# Shaping a minibinder for a bacterial DUF985 protein

The target is a bacterial protein containing a DUF985 domain, and the binder is a helical miniprotein of 77 residues.

Target sequence: MHSTTAKTLIEQLALARHPEGGWFKETYRASDKLAAQALPARFDGDRSASTAIYFLLEAGDISALHRIQSDEVWHFYAGSTLRVHGIFPDGTYQEWKLGANLAAGEQFQAVVPAGCWFGAELAEGDFALVGCTVAPGFDFADFELAQAKQLLACYPQHTELIHRLTRA

Starting binder: QVYTARERKMRGYAIWLMFWVEEGDEEQAREFVRQYMTEEDMERLREHIRENADLYSEEDYRIAIRILDELIEEARQ

Here is the predicted structure of the unmutated complex.
């Protein structure tokens, strides 16, 4: 069920469905490029200096677990508390709660480090709108959408989380 | 399983293109291709999809190839 506010934002910001879930629009891609030789070795080609998107998630939907090669900063803009879940390469779990209620441990910004598998869901309410910035900028070569079987083999201690945040 | 940088990029493009094809959103699929791909990228993606045709329904495959064929011709203009 779309809330009136979520539907308005999707239309006004011209958001499109994202393969991981939710709605997005790339709002910025830097024209400056970073040459592969100036980047850490894990990057296999040039990258734009930075990219940014709007990302909107509605109740009942998820941002499925995915991984990239750059740090991703999430910026809370509006709506309900958004839970970002991370599985670090060593299997350690981290949760970031994006939202405006600082007394409840929510934060306006969260940094998801490169190499973590991460996804998101609403804690409650109808929707959340965030920005996500990636530097070095997002490249399709870096994007990995998790498959449950592969992640379960690596992180069986996170079975419930993986099932909740992967698409069948 | 080891992929070259080019193969990883084509895998990524294929995931996104085929997502919108499966959703029935050909306009978004075309916008994505125009926004992010050179003619060379389009040609390489077409070959990648042909090489991995068994991953897709016959109808989605035909739609994706048609979109790429049309946009490659458009780019050559």
């Amino acid at each position: 069920m779309h809330s009136t506010t979520a539907k308005t934002l999707i239309e006004q910001l011209a958001l499109a469905r994202h393969p991981e879930g939710g709605w997005f629009k790339e709002t910025y891609r830097a024209s400056d490029k970073l040459a592969a030789q100036a980047l850490p070795a894990r990057f296999d080609g040039d990258r734009s200096a930075s990219t940014a998107i709007y990302f909107l998630l509605e109740a009942g939907d998820i941002s499925a677990l995915h991984r990239i090669q750059s740090d991703e900063v999430w910026h809370f803009y509006a709506g309900s508390t958004l839970r970002v879940h991370g599985i670090f390469p060593d299997g350690t779990y981290q949760e970031w709660k994006l939202g405006a209620n600082l007394a409840a441990g929510e934060q306006f910004q969260a940094v998801v480090p490169a190499g973590c598998w991460f996804g998101a869901e609403l804690a409650e309410g109808d929707f959340a709108l965030v920005g996500c910035t990636v530097a070095p900028g997002f490249d399709f070569a870096d994007f990995e959408l998790a498959q449950a079987k592969q992640l379960l083999a690596c992180y069986p201690q996170h079975t419930e989380l993986i099932h909740r945040l992967t698409r069948a | 399983q080891v992929y070259t940088a080019r193969e990883r990029k084509m895998r990524g493009y294929a995931i996104w293109l085929m997502f919108w094809v499966e959703e029935g959103d050909e306009e978004q699929a075309r916008e994505f291709v125009r926004q992010y791909m050179t003619e060379e990228d389009m040609e390489r993606l077409r070959e990648h999809i042909r090489e991995n045709a068994d991953l897709y329904s016959e109808e989605d495959y035909r739609i994706a190839i048609r979109i790429l064929d049309e946009l490659i011709e458009e780019a050559r203009q």

The target site includes strand residues A16, R17, H18, F24 and E26, helical F140 and A141, and loop residues P19, D44, F138, D139 and F143. The binder faces it with helices 1 and 2.

All structures and mutation effects here are computed predictions, not measurements. Each trial mutates the best binder so far, called the reference, and is compared with it. Mutations come in pairs, so neither can be credited alone.

## Trial 1. What does F32W/Y36N do in helix 2?

Result: Predicted binding is greatly reduced. Both new side chains still touch target F140, but the short N36 loses tyrosine's hydrogen bond and packing with target E26. Binder W20 also loses its hydrogen bond to the target R17 backbone. The starting binder remains the reference.

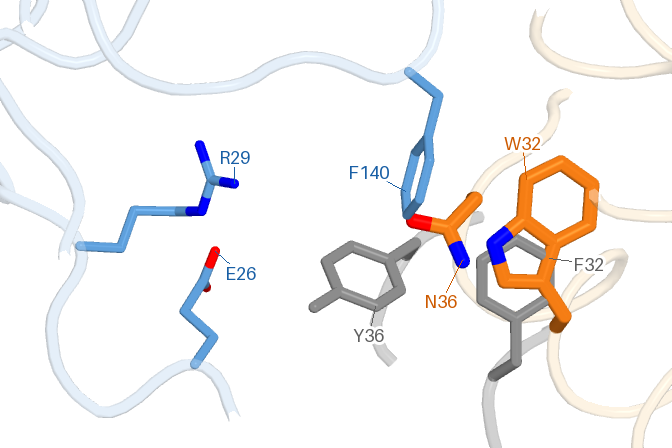
F32W/Y36N near target E26, R29 and F140, with old side chains gray, new ones orange and target residues blue. These views use one predicted model apiece and draw its polar contacts as dashes; a bond that most other predictions lack is treated as absent in the text.

## Trial 2. How does R8K/K9L affect helix 1?

Result: The modelled interaction gets stronger. K8 preserves the salt bridge to target D44. L9 gives up a salt bridge to target D139 but adds contact with F140 while keeping A141, suggesting that this patch suits a nonpolar side chain. Both mutations enter the reference.

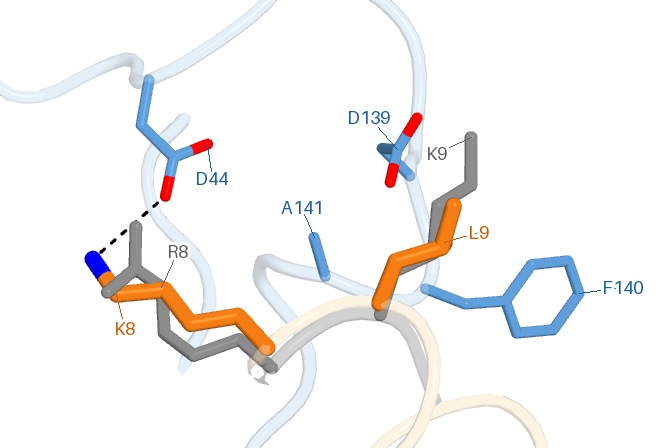
R8K/K9L with target D44, D139, F140 and A141.

## Trial 3. What follows from L9V/I15E?

Result: The variant is predicted to bind more weakly. The shorter V9 no longer reaches target F140, and E15 loses isoleucine's marginal contact with target F143. Binder K8 switches its salt bridge from target D44 to E144. New contacts, including a hydrogen bond from binder Q35 to target E26, apparently fail to compensate.

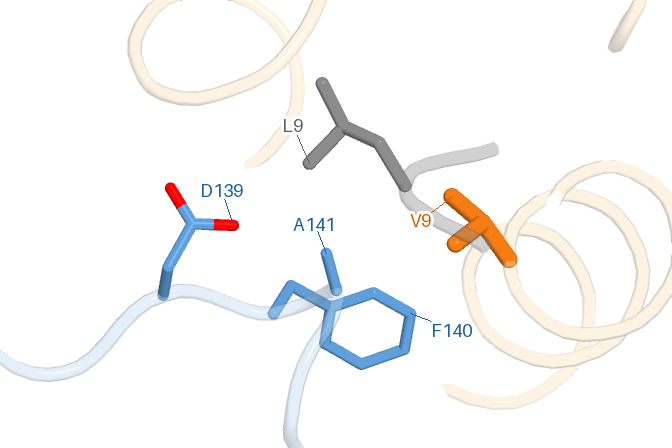
L9V beside target D139, F140 and A141.

## Trial 4. How does K8R/F19L compare?

Result: Predicted binding is reduced. R8 still pairs with target D44, and L19 touches target R17, H18 and P19 as phenylalanine did. The contacts offer no clear explanation, though leucine may cover this surface less well than a flat ring.

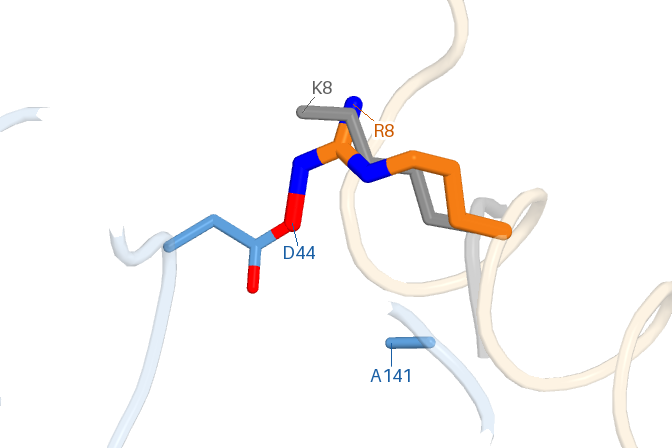
K8R with target D44 and A141.

## Trial 5. What happens with K8I/F19W?

Result: The variant is far less likely to bind, by the model. No reliable bound arrangement emerges, so its contacts cannot be read. Isoleucine cannot form lysine's salt bridge to target D44, and tryptophan may be too bulky beside target R17, H18 and P19.

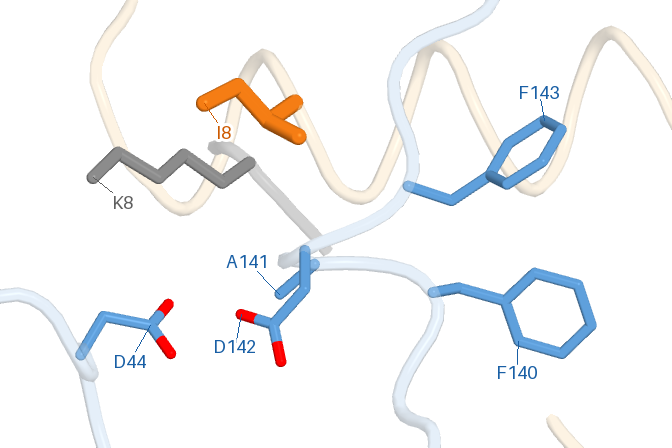
K8I near target D44, F140, A141 and F143.

## Trial 6. What does L9F/W16I change?

Result: The modelled interaction gets much weaker. Binder W16 lay against target H18, P19, F24, F138, F140 and F143; I16 retains only P19 and F140, probably underfilling this aromatic pocket. F9 leaves target F140 and A141 for D44, and binder K8 loses its salt bridge.

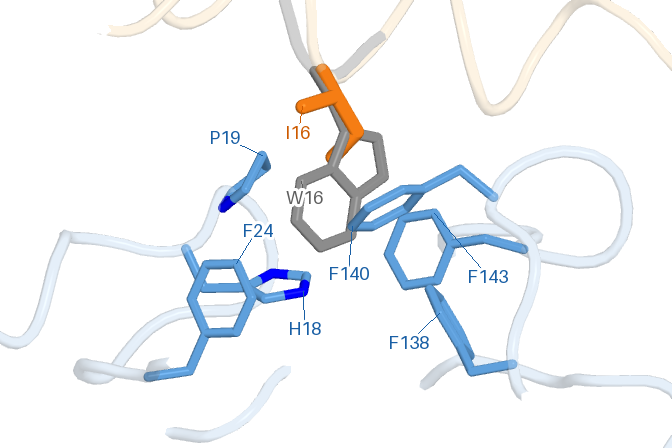
W16I among target H18, P19, F24, F138, F140 and F143.

## Trial 7. How does Y13W/F19E fare?

Result: Predicted binding is sharply reduced. W13 maintains contact with target F140, but E19 loses target R17 and H18, keeping just P19. Glutamate forms no salt bridge with R17 and seems a poor substitute for the ring.

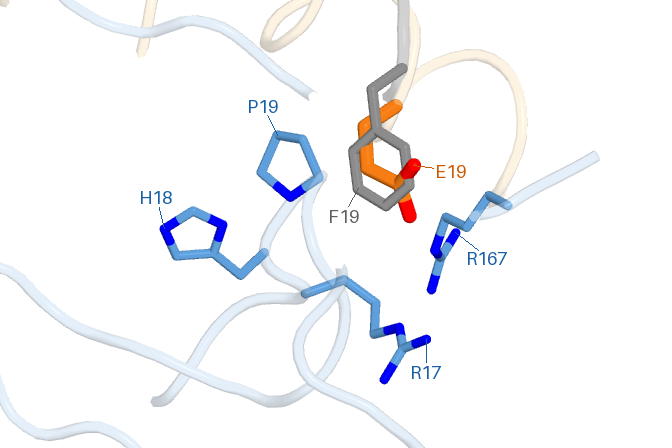
F19E near target R17, H18, P19 and R167.

## Trial 8. What is the effect of A5V/K8R?

Result: This variant is less likely to bind, by the model. V5 still touches target D44, while R8 keeps both the D44 salt bridge and contact with target A141. Both side chains are larger, but the contacts do not explain the decline.

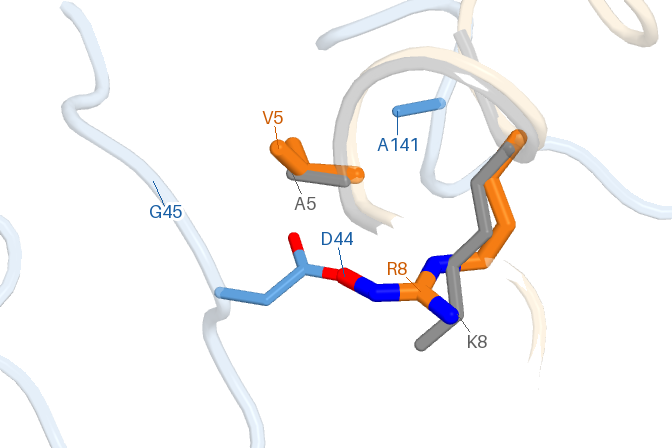
A5V/K8R with target D44, G45 and A141.

## Trial 9. What comes of K8R/I15F?

Result: Predicted binding is essentially unchanged, and the reference stays. F15 settles against target P19 and F143. R8 holds target D44 but loses A141, and binder L9 loses target F140. The gains and losses may cancel.

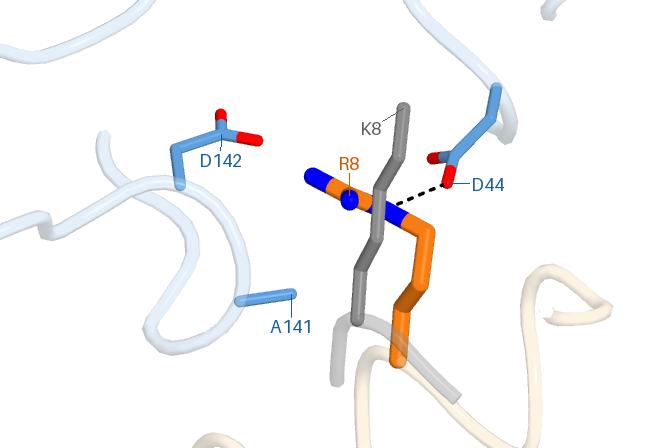
K8R beside target D44, A141 and D142.

## Trial 10. How does the binder respond to I15W/F19Y?

Result: It is predicted to bind much more weakly. W15 reaches target P19 and L145, but Y19 loses target R17 and H18. Binder W16 loses target F143, Q28 loses target A16, and W20 its backbone hydrogen bond. The enlarged rings, one helical turn apart, may unsettle their neighbours.

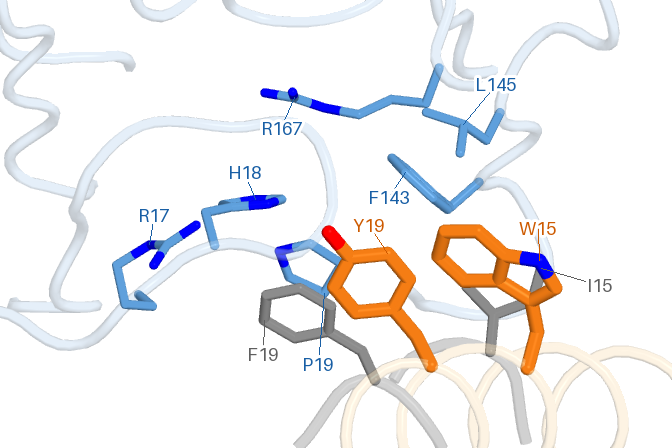
I15W/F19Y with target R17, H18, P19, F143 and L145.

## Trial 11. What does L9I/Y36Q do?

Result: The modelled interaction weakens greatly. Like valine, I9 branches near the backbone and touches target A141 without reaching F140. Q36 can form hydrogen bonds, yet loses target E26. The binder's K8 salt bridge and W20 hydrogen bond also disappear.

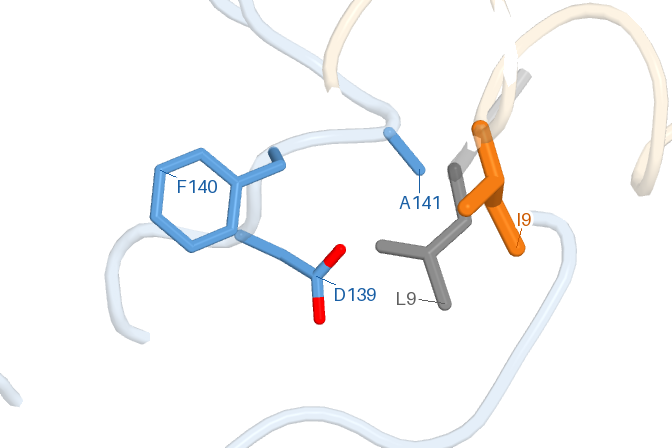
L9I near target D139, F140 and A141.

## Trial 12. What happens with E40K/R44N in helix 3?

Result: Predicted binding is about the same, so neither mutation is kept. These binder positions make no lasting target contact before or after, which probably explains why their charges matter little.

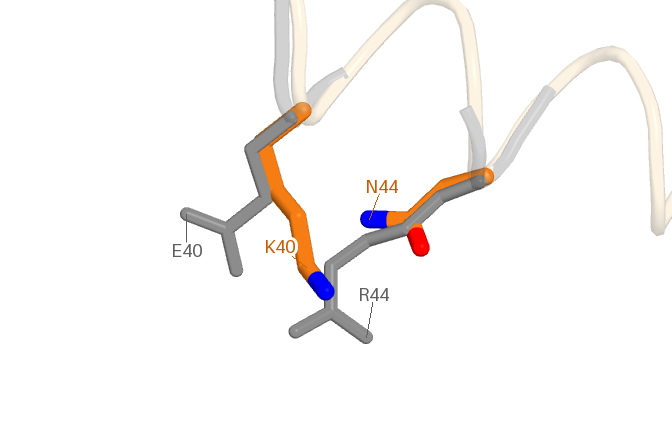
E40K/R44N, with no target residue near enough to draw.

## Trial 13. What follows from Y13K/Y36E?

Result: The variant is predicted to bind more weakly. K13 and E36 both touch target F140, but without aromatic rings. The hydrogen bonds to target E26 and R17 are lost, and a new salt bridge from binder R11 to target E144 apparently cannot offset the changes.

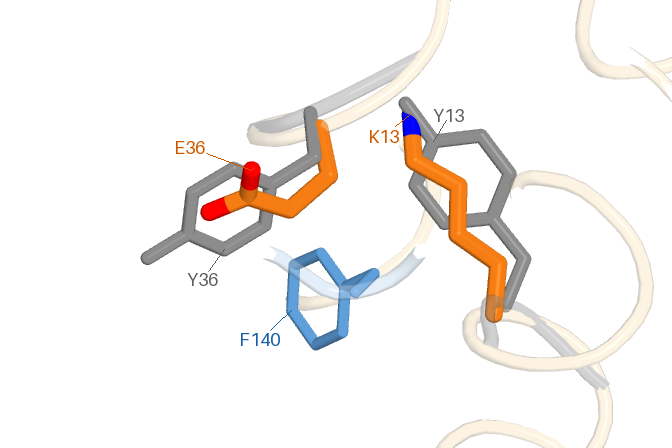
Y13K/Y36E beside target F140, with the old binder laid onto the new pose.

## Trial 14. How does Q35H/Y36D compare?

Result: Predicted binding is reduced. H35 loses glutamine's faint contact with target E26. D36 keeps target F140 but loses E26, and binder W20 again loses its hydrogen bond. Neutral and acidic replacements at 36 share these losses, pointing to tyrosine's reach and shape more than to charge.

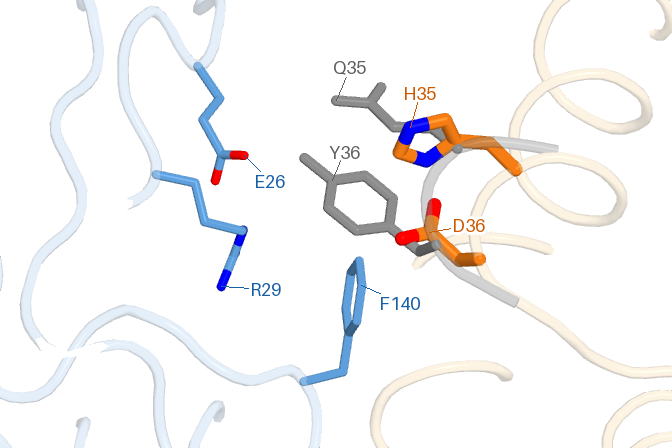
Q35H/Y36D with target E26, R29 and F140.

## Trial 15. What is the effect of F19W/F32M?

Result: By the model, binding becomes far less likely. As in trial 5, which also carries W19, the binder finds no dependable placement. That recurrence casts suspicion on tryptophan here, although methionine also removes a ring that lay against target F140.

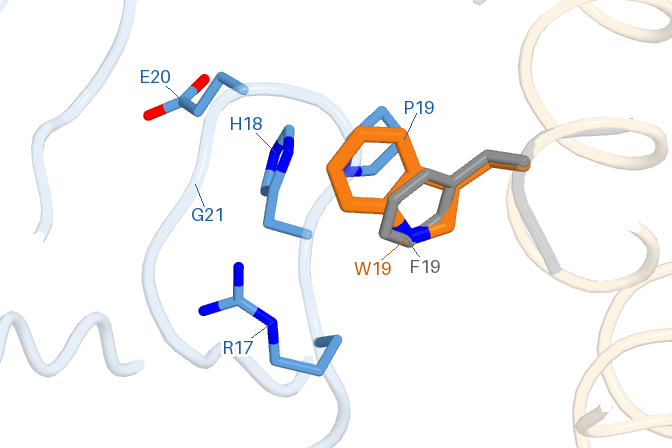
F19W near target R17, H18, P19, E20 and G21, with the variant laid onto the earlier design's pose.

## Trial 16. What does W16F/M37A change?

Result: Predicted binding is improved. F16 gives up target F24 and F138 but keeps H18, P19, F140 and F143. Binder I15 now rests against target P19 and F143, so the smaller ring may let helix 1 sit more snugly. Binder loop position 37 has no steady target contact either way, though an indirect effect is possible. Both mutations join the reference.

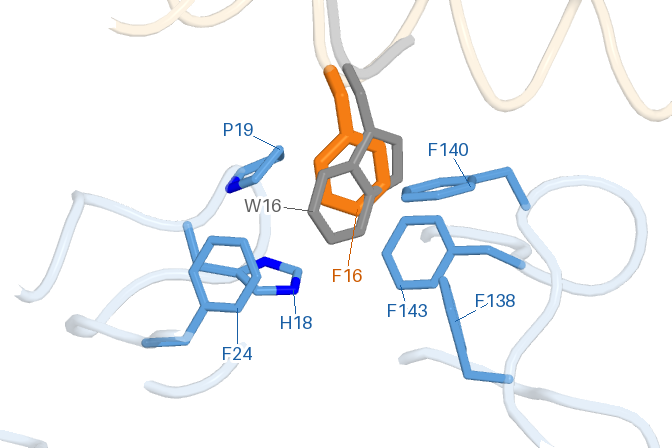
W16F among target H18, P19, F24, F138, F140 and F143.

## Trial 17. How does F16Y/F32L fare?

Result: The modelled interaction gets much weaker. Y16 adds a hydrogen bond to target H18 and contact with F138, while L32 still touches target F140. However, binder K8 loses its salt bridge and Y36 its packing against target E26. The added hydroxyl or the missing ring at 32 may shift the fit.

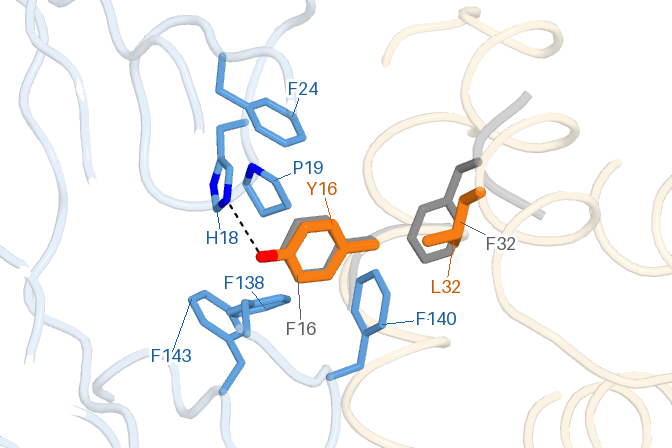
F16Y/F32L with target H18, P19, F24, F138, F140 and F143.

## What this target wants from a binder

The best design comes from trial 16 and carries R8K/K9L/W16F/M37A. It is predicted to bind much more tightly than the starting binder, with a confidently modelled interface.

Final binder: QVYTAREKLMRGYAIFLMFWVEEGDEEQAREFVRQYATEEDMERLREHIRENADLYSEEDYRIAIRILDELIEEARQ

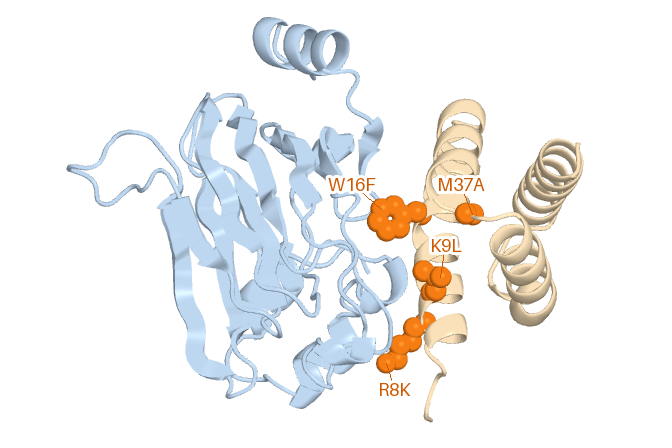
The whole final complex, with the target pale blue, the binder pale orange and side chains that differ from the start as orange spheres.

The predictions favor a largely nonpolar, aromatic face centred on target F140, which binder L9, Y13, F16, F32 and Y36 all touch. Position 9 appears to suit leucine, and position 16 phenylalanine, with tryptophan workable. Phenylalanine is also favored at 32 and at 19, where it covers target R17, H18 and P19. Position 15 accommodates isoleucine, and possibly phenylalanine, against target P19 and F143.

Polar anchors complete the modelled interface: binder K8 pairs with target D44 beside a small A5, W20 hydrogen-bonds to the target R17 backbone, and Y36 to target E26.

Within the limits of paired mutations, the predictions argue against valine, isoleucine or phenylalanine at 9, isoleucine or tyrosine at 16, and replacing F19, F32 or Y36. Extra bulk or a new polar contact is no sure gain, especially when existing anchors are lost.